The target is IMP dehydrogenase from Bacteroidota.

Target sequence: MKKVNDILSQRKRDTITVGPDTHVIEALKIMQDQNIGSVVVMEGNQYLGIMTERDYARKVILLGKSSIDASVKEIMSTDLPHINRETTLEMCMIIVSEKNIRYLPVLENGHFVGIISVNDLITATIQDHLDTIEHLKNYIQM

Starting minibinder: SILLEMMGAIAIGRVAILAKDEKTREEWANRGRRKFRELEKKVGPAQFEEFKKILEKSLAKFEKWKKENQ

Predicted starting complex, target first:
């Protein structure tokens, strides 16, 4: 059974973090430069939330606010469900599909470990199906 | 998206197969049936029939894996 820990260990990208007082425009420039859709908001070792392009669209653009003046703490998502390393791929898929969310923060004993995206989950699910298909091909060829 | 909802329905079915007791299994099975009915309303008959085939095949394969790896 694939778990969050397996998904995290297979990823080769670093988590990109910013402080809570970082301006939204600066966070967006980081997302552009790194070709990513979200940044994790940390204060020291404390996880505070995740700011996404979706947060920007909904909380800045649609409300007529300024990305130059606003800070990430003002628009970040703080109420996302938390998962841990032992959470199964199935439960992650259920959570994201039912709550219509794109990112899941991974916490272990209250400490931030990483973040899982819907794309990470889809990739892991596709890999699982390919393994199963390969097993069937072996049975058929016997 | 519809793709994500379909993947979620497969995941619910897998959770039901893994349940350790009948009450939990039936609760997850009921949740899966409800999700399945919701999807039927959102997609056309041809796409829903293809999803049914994918779901049944995926869950049968998963059930076989569980039996072999207990």
């Amino acid at each position: 059974m694939k778990k969050v820990n397996d998904i995290l260990s297979q990823r080769k990208r670093d988590t990109i973090t910013v402080g809570p007082d970082t301006h939204v425009i600066e966070a967006l420039k980081i997302m552009q430069d790194q070709n990513i859709g979200s940044v994790v908001v940390m204060e020291g070792n404390q996880y505070l939330g995740i700011m996404t392009e979706r947060d920007y669209a909904r909380k800045v653009i649609l409300l007529g606010k300024s990305s130059i003046d606003a800070s990430v703490k003002e628009i970040m998502s703080t109420d996302l469900p938390h998962i841990n390393r032992e959470t199964t791929l199935e439960m992650c898929m259920i959570i994201v599909s039912e709550k219509n969310i794109r990112y899941l923060p991974v916490l272990e004993n209250g400490h931030f470990v990483g973040i899982i995206s819907v794309n990470d989950l889809i990739t892991a699910t596709i890999q699982d199906h390919l393994d199963t298909i390969e097993h069937l091909k072996n049975y058929i060829q016997m | 998206s519809i793709l994500l909802e379909m993947m979620g329905a497969i995941a619910i079915g897998r959770v039901a197969i893994l349940a350790k007791d009948e009450k939990t299994r039936e609760e997850w099975a009921n949740r899966g049936r409800r999700k399945f009915r919701e999807l039927e309303k959102k997609v056309g008959p041809a796409q829903f029939e293809e999803f049914k085939k994918i779901l049944e095949k995926s869950l049968a394969k998963f059930e076989k894996w569980k039996k072999e790896n207990q």

All structures here are computed, and each outcome is a prediction about binding rather than a measurement.

## Round 1: position 4

What does L to V at position 4, in the binder's first helix, do?

Result: It outperforms the starting design in silico and becomes the baseline. L4 lies against target V96, S97 and V118, while the shorter valine keeps only S97. Binder K35 gains a hydrogen bond to S97, so less bulk may let the binder settle better here.

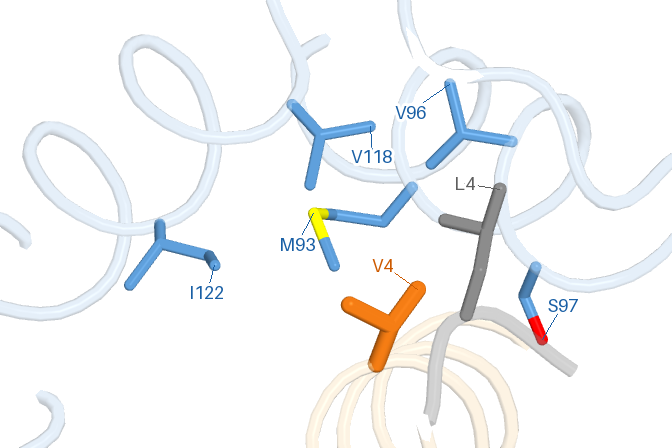
L to V at position 4 near target V96, S97 and V118, with the old side chain gray, the new one orange and target residues blue. These views use one predicted model apiece and draw its polar contacts as dashes; only those that persist from model to model count as bonds in the text.

## Round 2: positions 8 and 12

What about G to S at position 8 with I to V at position 12?

Result: The pair underperforms in silico and is dropped. Serine meets target M93, which glycine only grazes, and valine keeps isoleucine's contact with target I94. Binder K35 trades its hydrogen bond to S97 for a salt bridge with E98. A hydroxyl may suit this greasy patch poorly, but either replacement could be responsible.

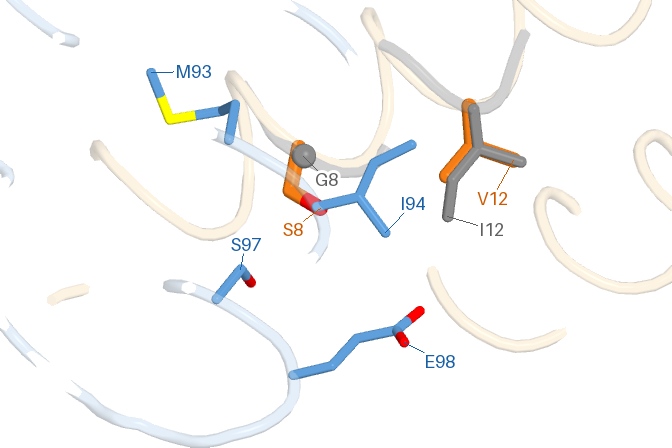
G to S at position 8 and I to V at position 12, with target M93, I94, S97 and E98.

## Round 3: position 8

How does G to A at position 8 fare?

Result: Alanine outperforms the baseline in silico and is carried forward. Where glycine skims target M93, I94 and S97, the new methyl group rests on M93. It probably fills a small nonpolar gap, and alanine also favors a helix more than glycine does.

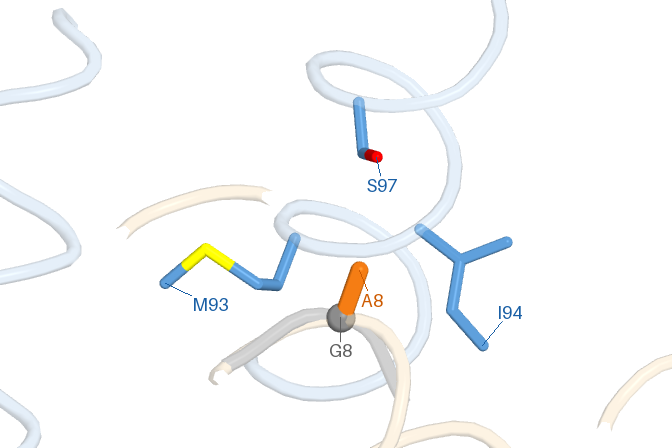
G to A at position 8, with target M93, I94 and S97.

## Round 4: position 4

What happens with V to I at position 4?

Result: In silico, isoleucine underperforms, so valine stays. Valine now touches target S97 and I122, whereas isoleucine touches S97 and V118. Both leucine and isoleucine reach V118 and both trail valine, which suggests limited room.

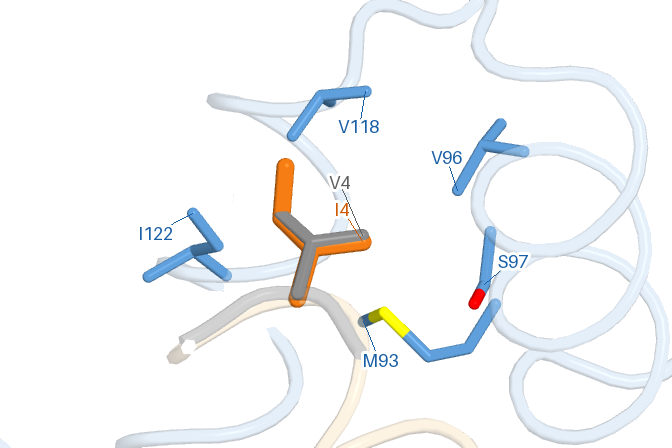
V to I at position 4, with target S97, V118 and I122.

## Round 5: positions 2 and 15

How do I to D at position 2 and V to I at position 15 do together?

Result: They underperform badly in silico and are discarded. In the baseline, binder I2 only brushes target I140, and binder V15 sits at the edge of E90, M91 and I94. The variant cannot be placed reliably on the target. Added charge or added bulk might be the cause, but such light contacts do not settle it.

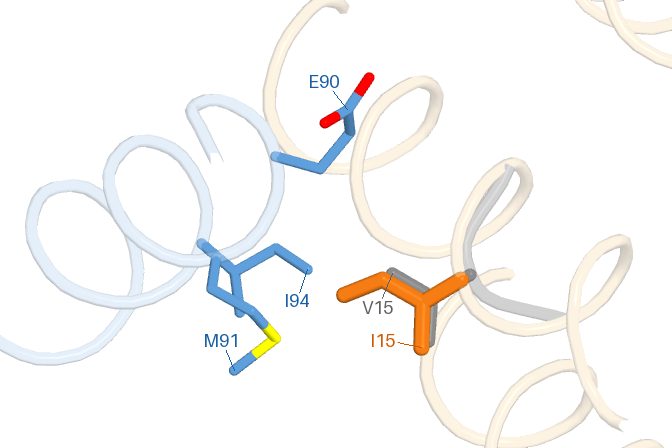
V to I at position 15, laid onto the earlier design's pose, with target E90, M91 and I94.

## Round 6: position 7

What does M to P at position 7 bring?

Result: Proline underperforms by a wide margin in silico, and methionine remains. M7 stretches across target M93, I122, T125 and I133, while proline keeps only M93 and T125. Binder L3, M6 and A8 also lose contacts, as might be expected if proline distorts the first helix. New contacts from binder E5 and F51 do not compensate.

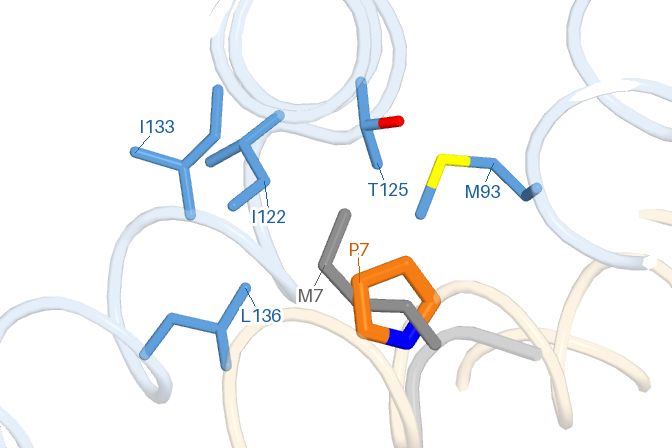
M to P at position 7, with target M93, I122, T125 and I133.

## Round 7: positions 18 and 58

What follows from L to V at position 18 and S to N at position 58?

Result: This combination outperforms in silico and becomes the baseline. Valine, like leucine, leans on target M1. In the binder's third helix, serine's contact with target T132 gives way to a hydrogen bond from asparagine to H129. That bond is a plausible source of the gain, though this round cannot separate the replacements.

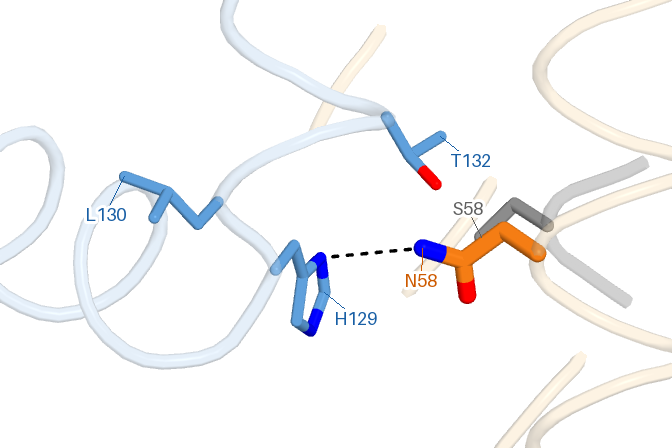
S to N at position 58, with target H129, L130 and T132.

## Round 8: position 58

And N to S at position 58, with V18 left in place?

Result: The reversal underperforms in silico, so asparagine is kept. Serine makes only glancing contact with target H129 and T132, and the hydrogen bond disappears. This isolates a benefit from N58, probably because its longer amide side chain can reach the histidine.

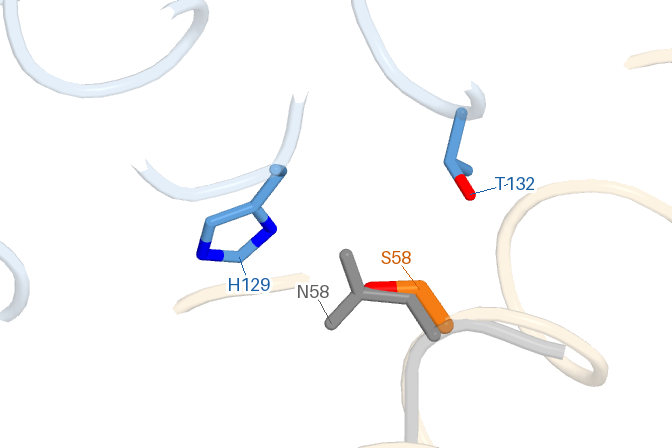
N to S at position 58, with target H129 and T132.

## Round 9: position 18

How does V to Y at position 18 compare?

Result: Tyrosine heavily underperforms in silico and is not adopted. Both residues touch target M1, so the contacts do not explain the drop. The large ring may be hard to accommodate at the end of the first helix.

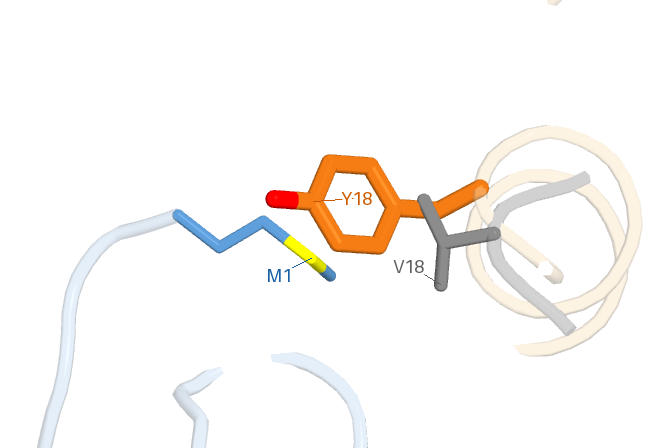
V to Y at position 18, with target M1.

## Round 10: positions 58 and 61

What about N to D at position 58 with K to P at position 61?

Result: The variant underperforms sharply in silico, leaving the baseline intact. Binder N58 hydrogen bonds to target H129, and binder K61 forms a salt bridge with D131. With both replaced, no dependable binding arrangement emerges. Aspartate brings negative charge near an acidic surface, while proline removes a positive charge and may break the helix; either could matter.

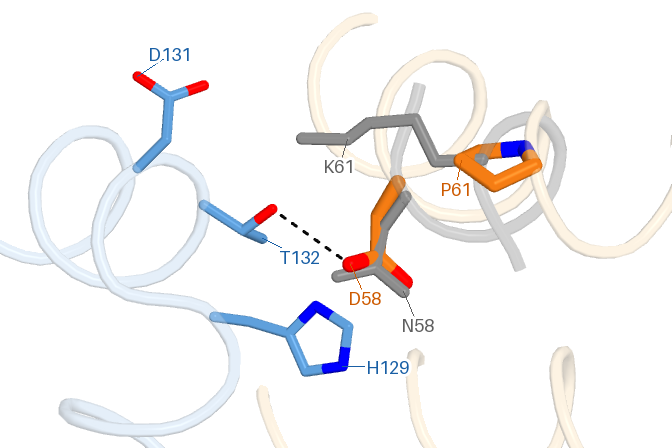
N to D at position 58 and K to P at position 61, with target H129, D131 and T132.

## Round 11: positions 10 and 50

How do I to V at position 10 and E to A at position 50 fare?

Result: Together they underperform in silico and are set aside. Binder I10 lightly touches target H129, I133 and L136, and valine no longer reaches L136. Alanine still meets target Y139, as glutamate does. Both side chains shrink, so thinner coverage of the target's helix is a possible cause.

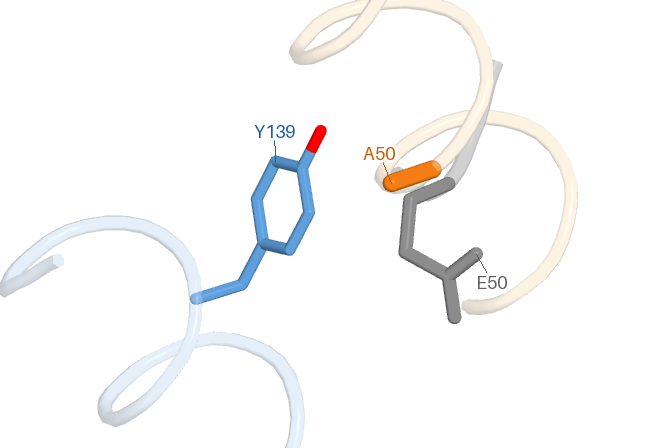
E to A at position 50, with target Y139.

## Round 12: position 31

What does R to E at position 31, in the binder's second helix, do?

Result: It underperforms severely in silico, and arginine stays. R31 forms a salt bridge with target E98, whereas the glutamate variant has no trustworthy pose. Turning an attraction into a repulsion is the likely reason.

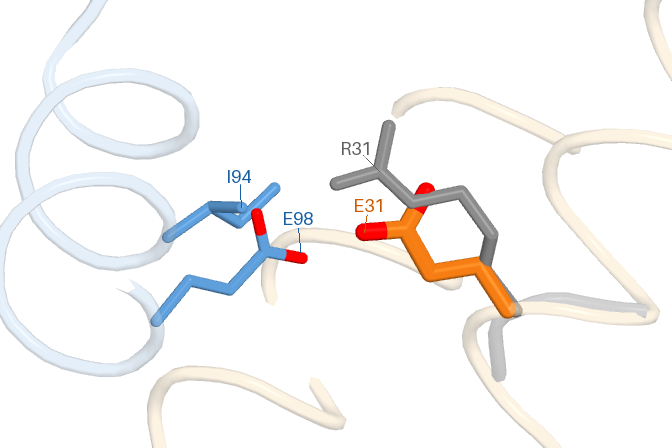
R to E at position 31, laid onto the earlier design's pose, with target I94 and E98.

## Round 13: position 2

What happens with I to T at position 2?

Result: Threonine roughly matches the baseline in silico and is not carried forward. Like isoleucine, it only brushes target I140. This peripheral position appears to tolerate a small, uncharged polar residue.

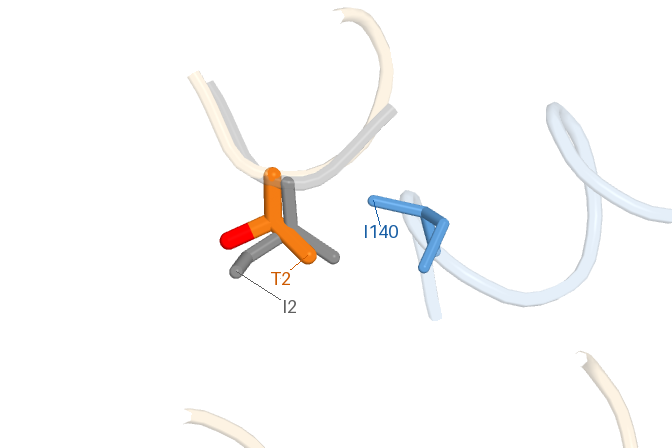
I to T at position 2, with target I140.

## Round 14: position 47

How about Q to T at position 47?

Result: The two are about level in silico, so glutamine remains. Q47 grazes target Y139 and I140, and threonine makes no consistent contact. Those light touches seem to contribute little.

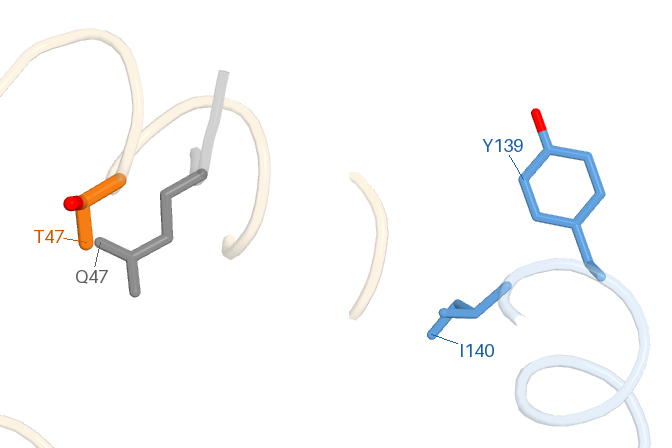
Q to T at position 47, with target Y139 and I140.

## Round 15: positions 18 and 62

What comes of V to I at position 18 with F to Y at position 62?

Result: In silico, the pair underperforms greatly and is dropped. Binder V18 and F62 both rest on target M1. Isoleucine keeps that contact, but tyrosine nearly loses it. Extra bulk or the new hydroxyl may upset this nonpolar cluster, though neither replacement is tested alone.

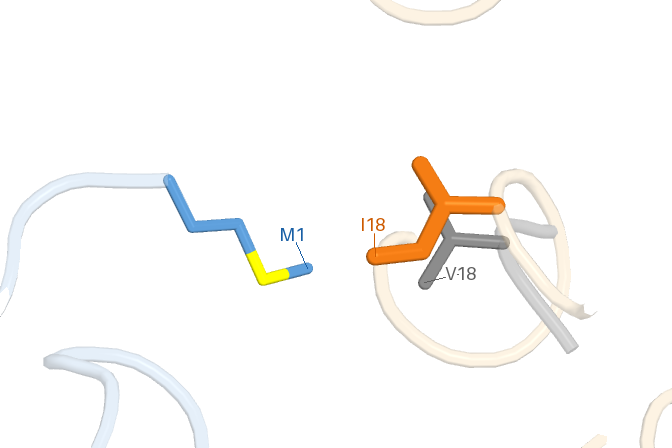
V to I at position 18, with target M1.

## Round 16: position 3

What is the effect of L to E at position 3?

Result: Glutamate underperforms drastically in silico, and leucine is retained. L3 nestles against target L136, I140 and M142, while the variant's placement is uncertain. Burying a charge among these hydrophobic side chains is probably costly.

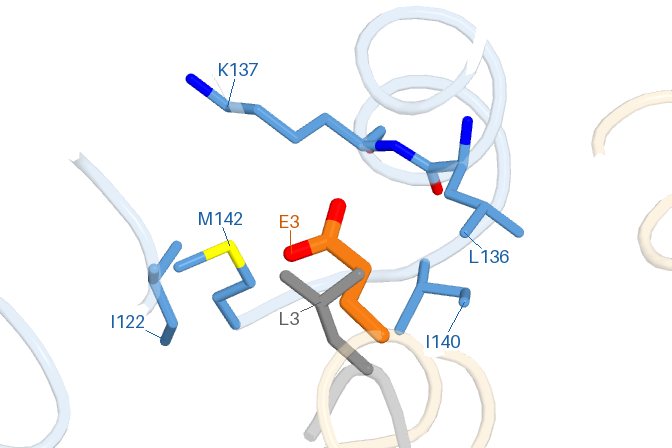
L to E at position 3, laid onto the earlier design's pose, with target L136, I140 and M142.

## Round 17: positions 4 and 61

How do V to A at position 4 and K to F at position 61 compare?

Result: They underperform steeply in silico and are not kept. In the baseline, binder V4 touches target S97 and binder K61 pairs with D131; the variant yields no convincing complex. Alanine may be too small, and phenylalanine cannot form a salt bridge, but their effects are not separated.

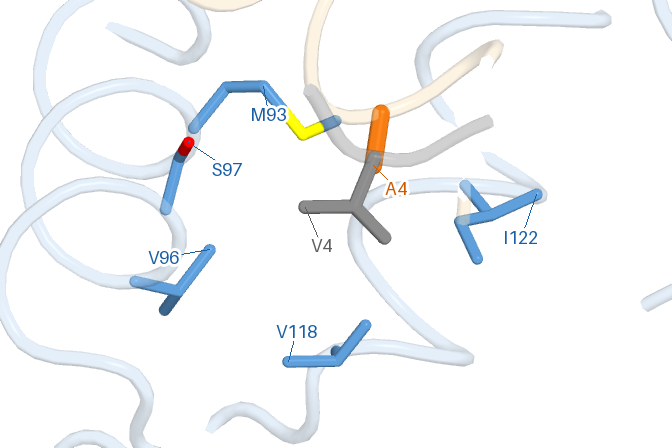
V to A at position 4, laid onto the earlier design's pose, with target V96, S97 and I122.

## Round 18: positions 14 and 57

What about R to L at position 14 with K to Y at position 57?

Result: This variant underperforms by a long way in silico, so the baseline stands. Binder R14 forms salt bridges with target E90 and D128 and a hydrogen bond to H129, while binder K57 has no lasting target contact. The variant cannot be positioned with confidence. Losing arginine's network is the likelier cause, although tyrosine may contribute.

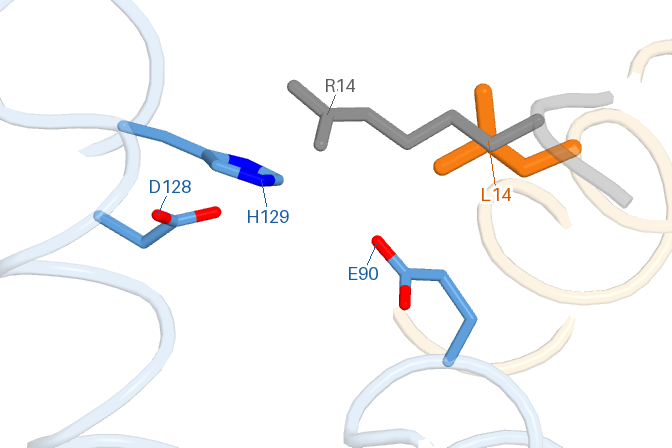
R to L at position 14, laid onto the earlier design's pose, with target E90, D128 and H129.

## What the target wants

The best design comes from round 7 and carries V4, A8, V18 and N58. It far outperforms the start in silico, with a confidently predicted interface.

Final minibinder: SILVEMMAAIAIGRVAIVAKDEKTREEWANRGRRKFRELEKKVGPAQFEEFKKILEKNLAKFEKWKKENQ

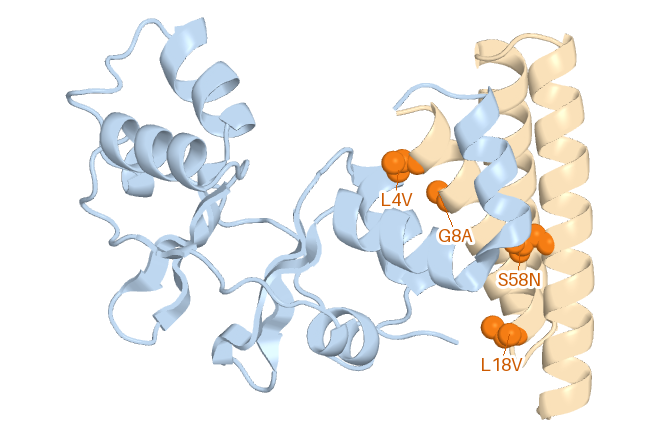
The whole final complex, with the target pale blue, the binder pale orange and side chains that differ from the start as orange spheres.

The predictions favor a nonpolar face on the binder's first helix. Binder L3 and M6 cover target L136 and I140, and binder M7 spans M93, I122 and T125. Binder A11, I12 and W28 gather around target I94, while binder V18 and F62 rest on target M1. Size matters too: valine is preferred at position 4 and alanine at position 8.

Around that core, the models favor positive charges facing the target's acids: binder R14 against E90 and D128, R31 against E98, and K61 against D131, although only R31 is tested alone. Asparagine is preferred at position 58, where it hydrogen bonds to target H129. Binder positions 2 and 47 tolerate threonine.

The predictions argue against glutamate at positions 3 and 31, proline at position 7, tyrosine at position 18, and leucine or isoleucine at position 4.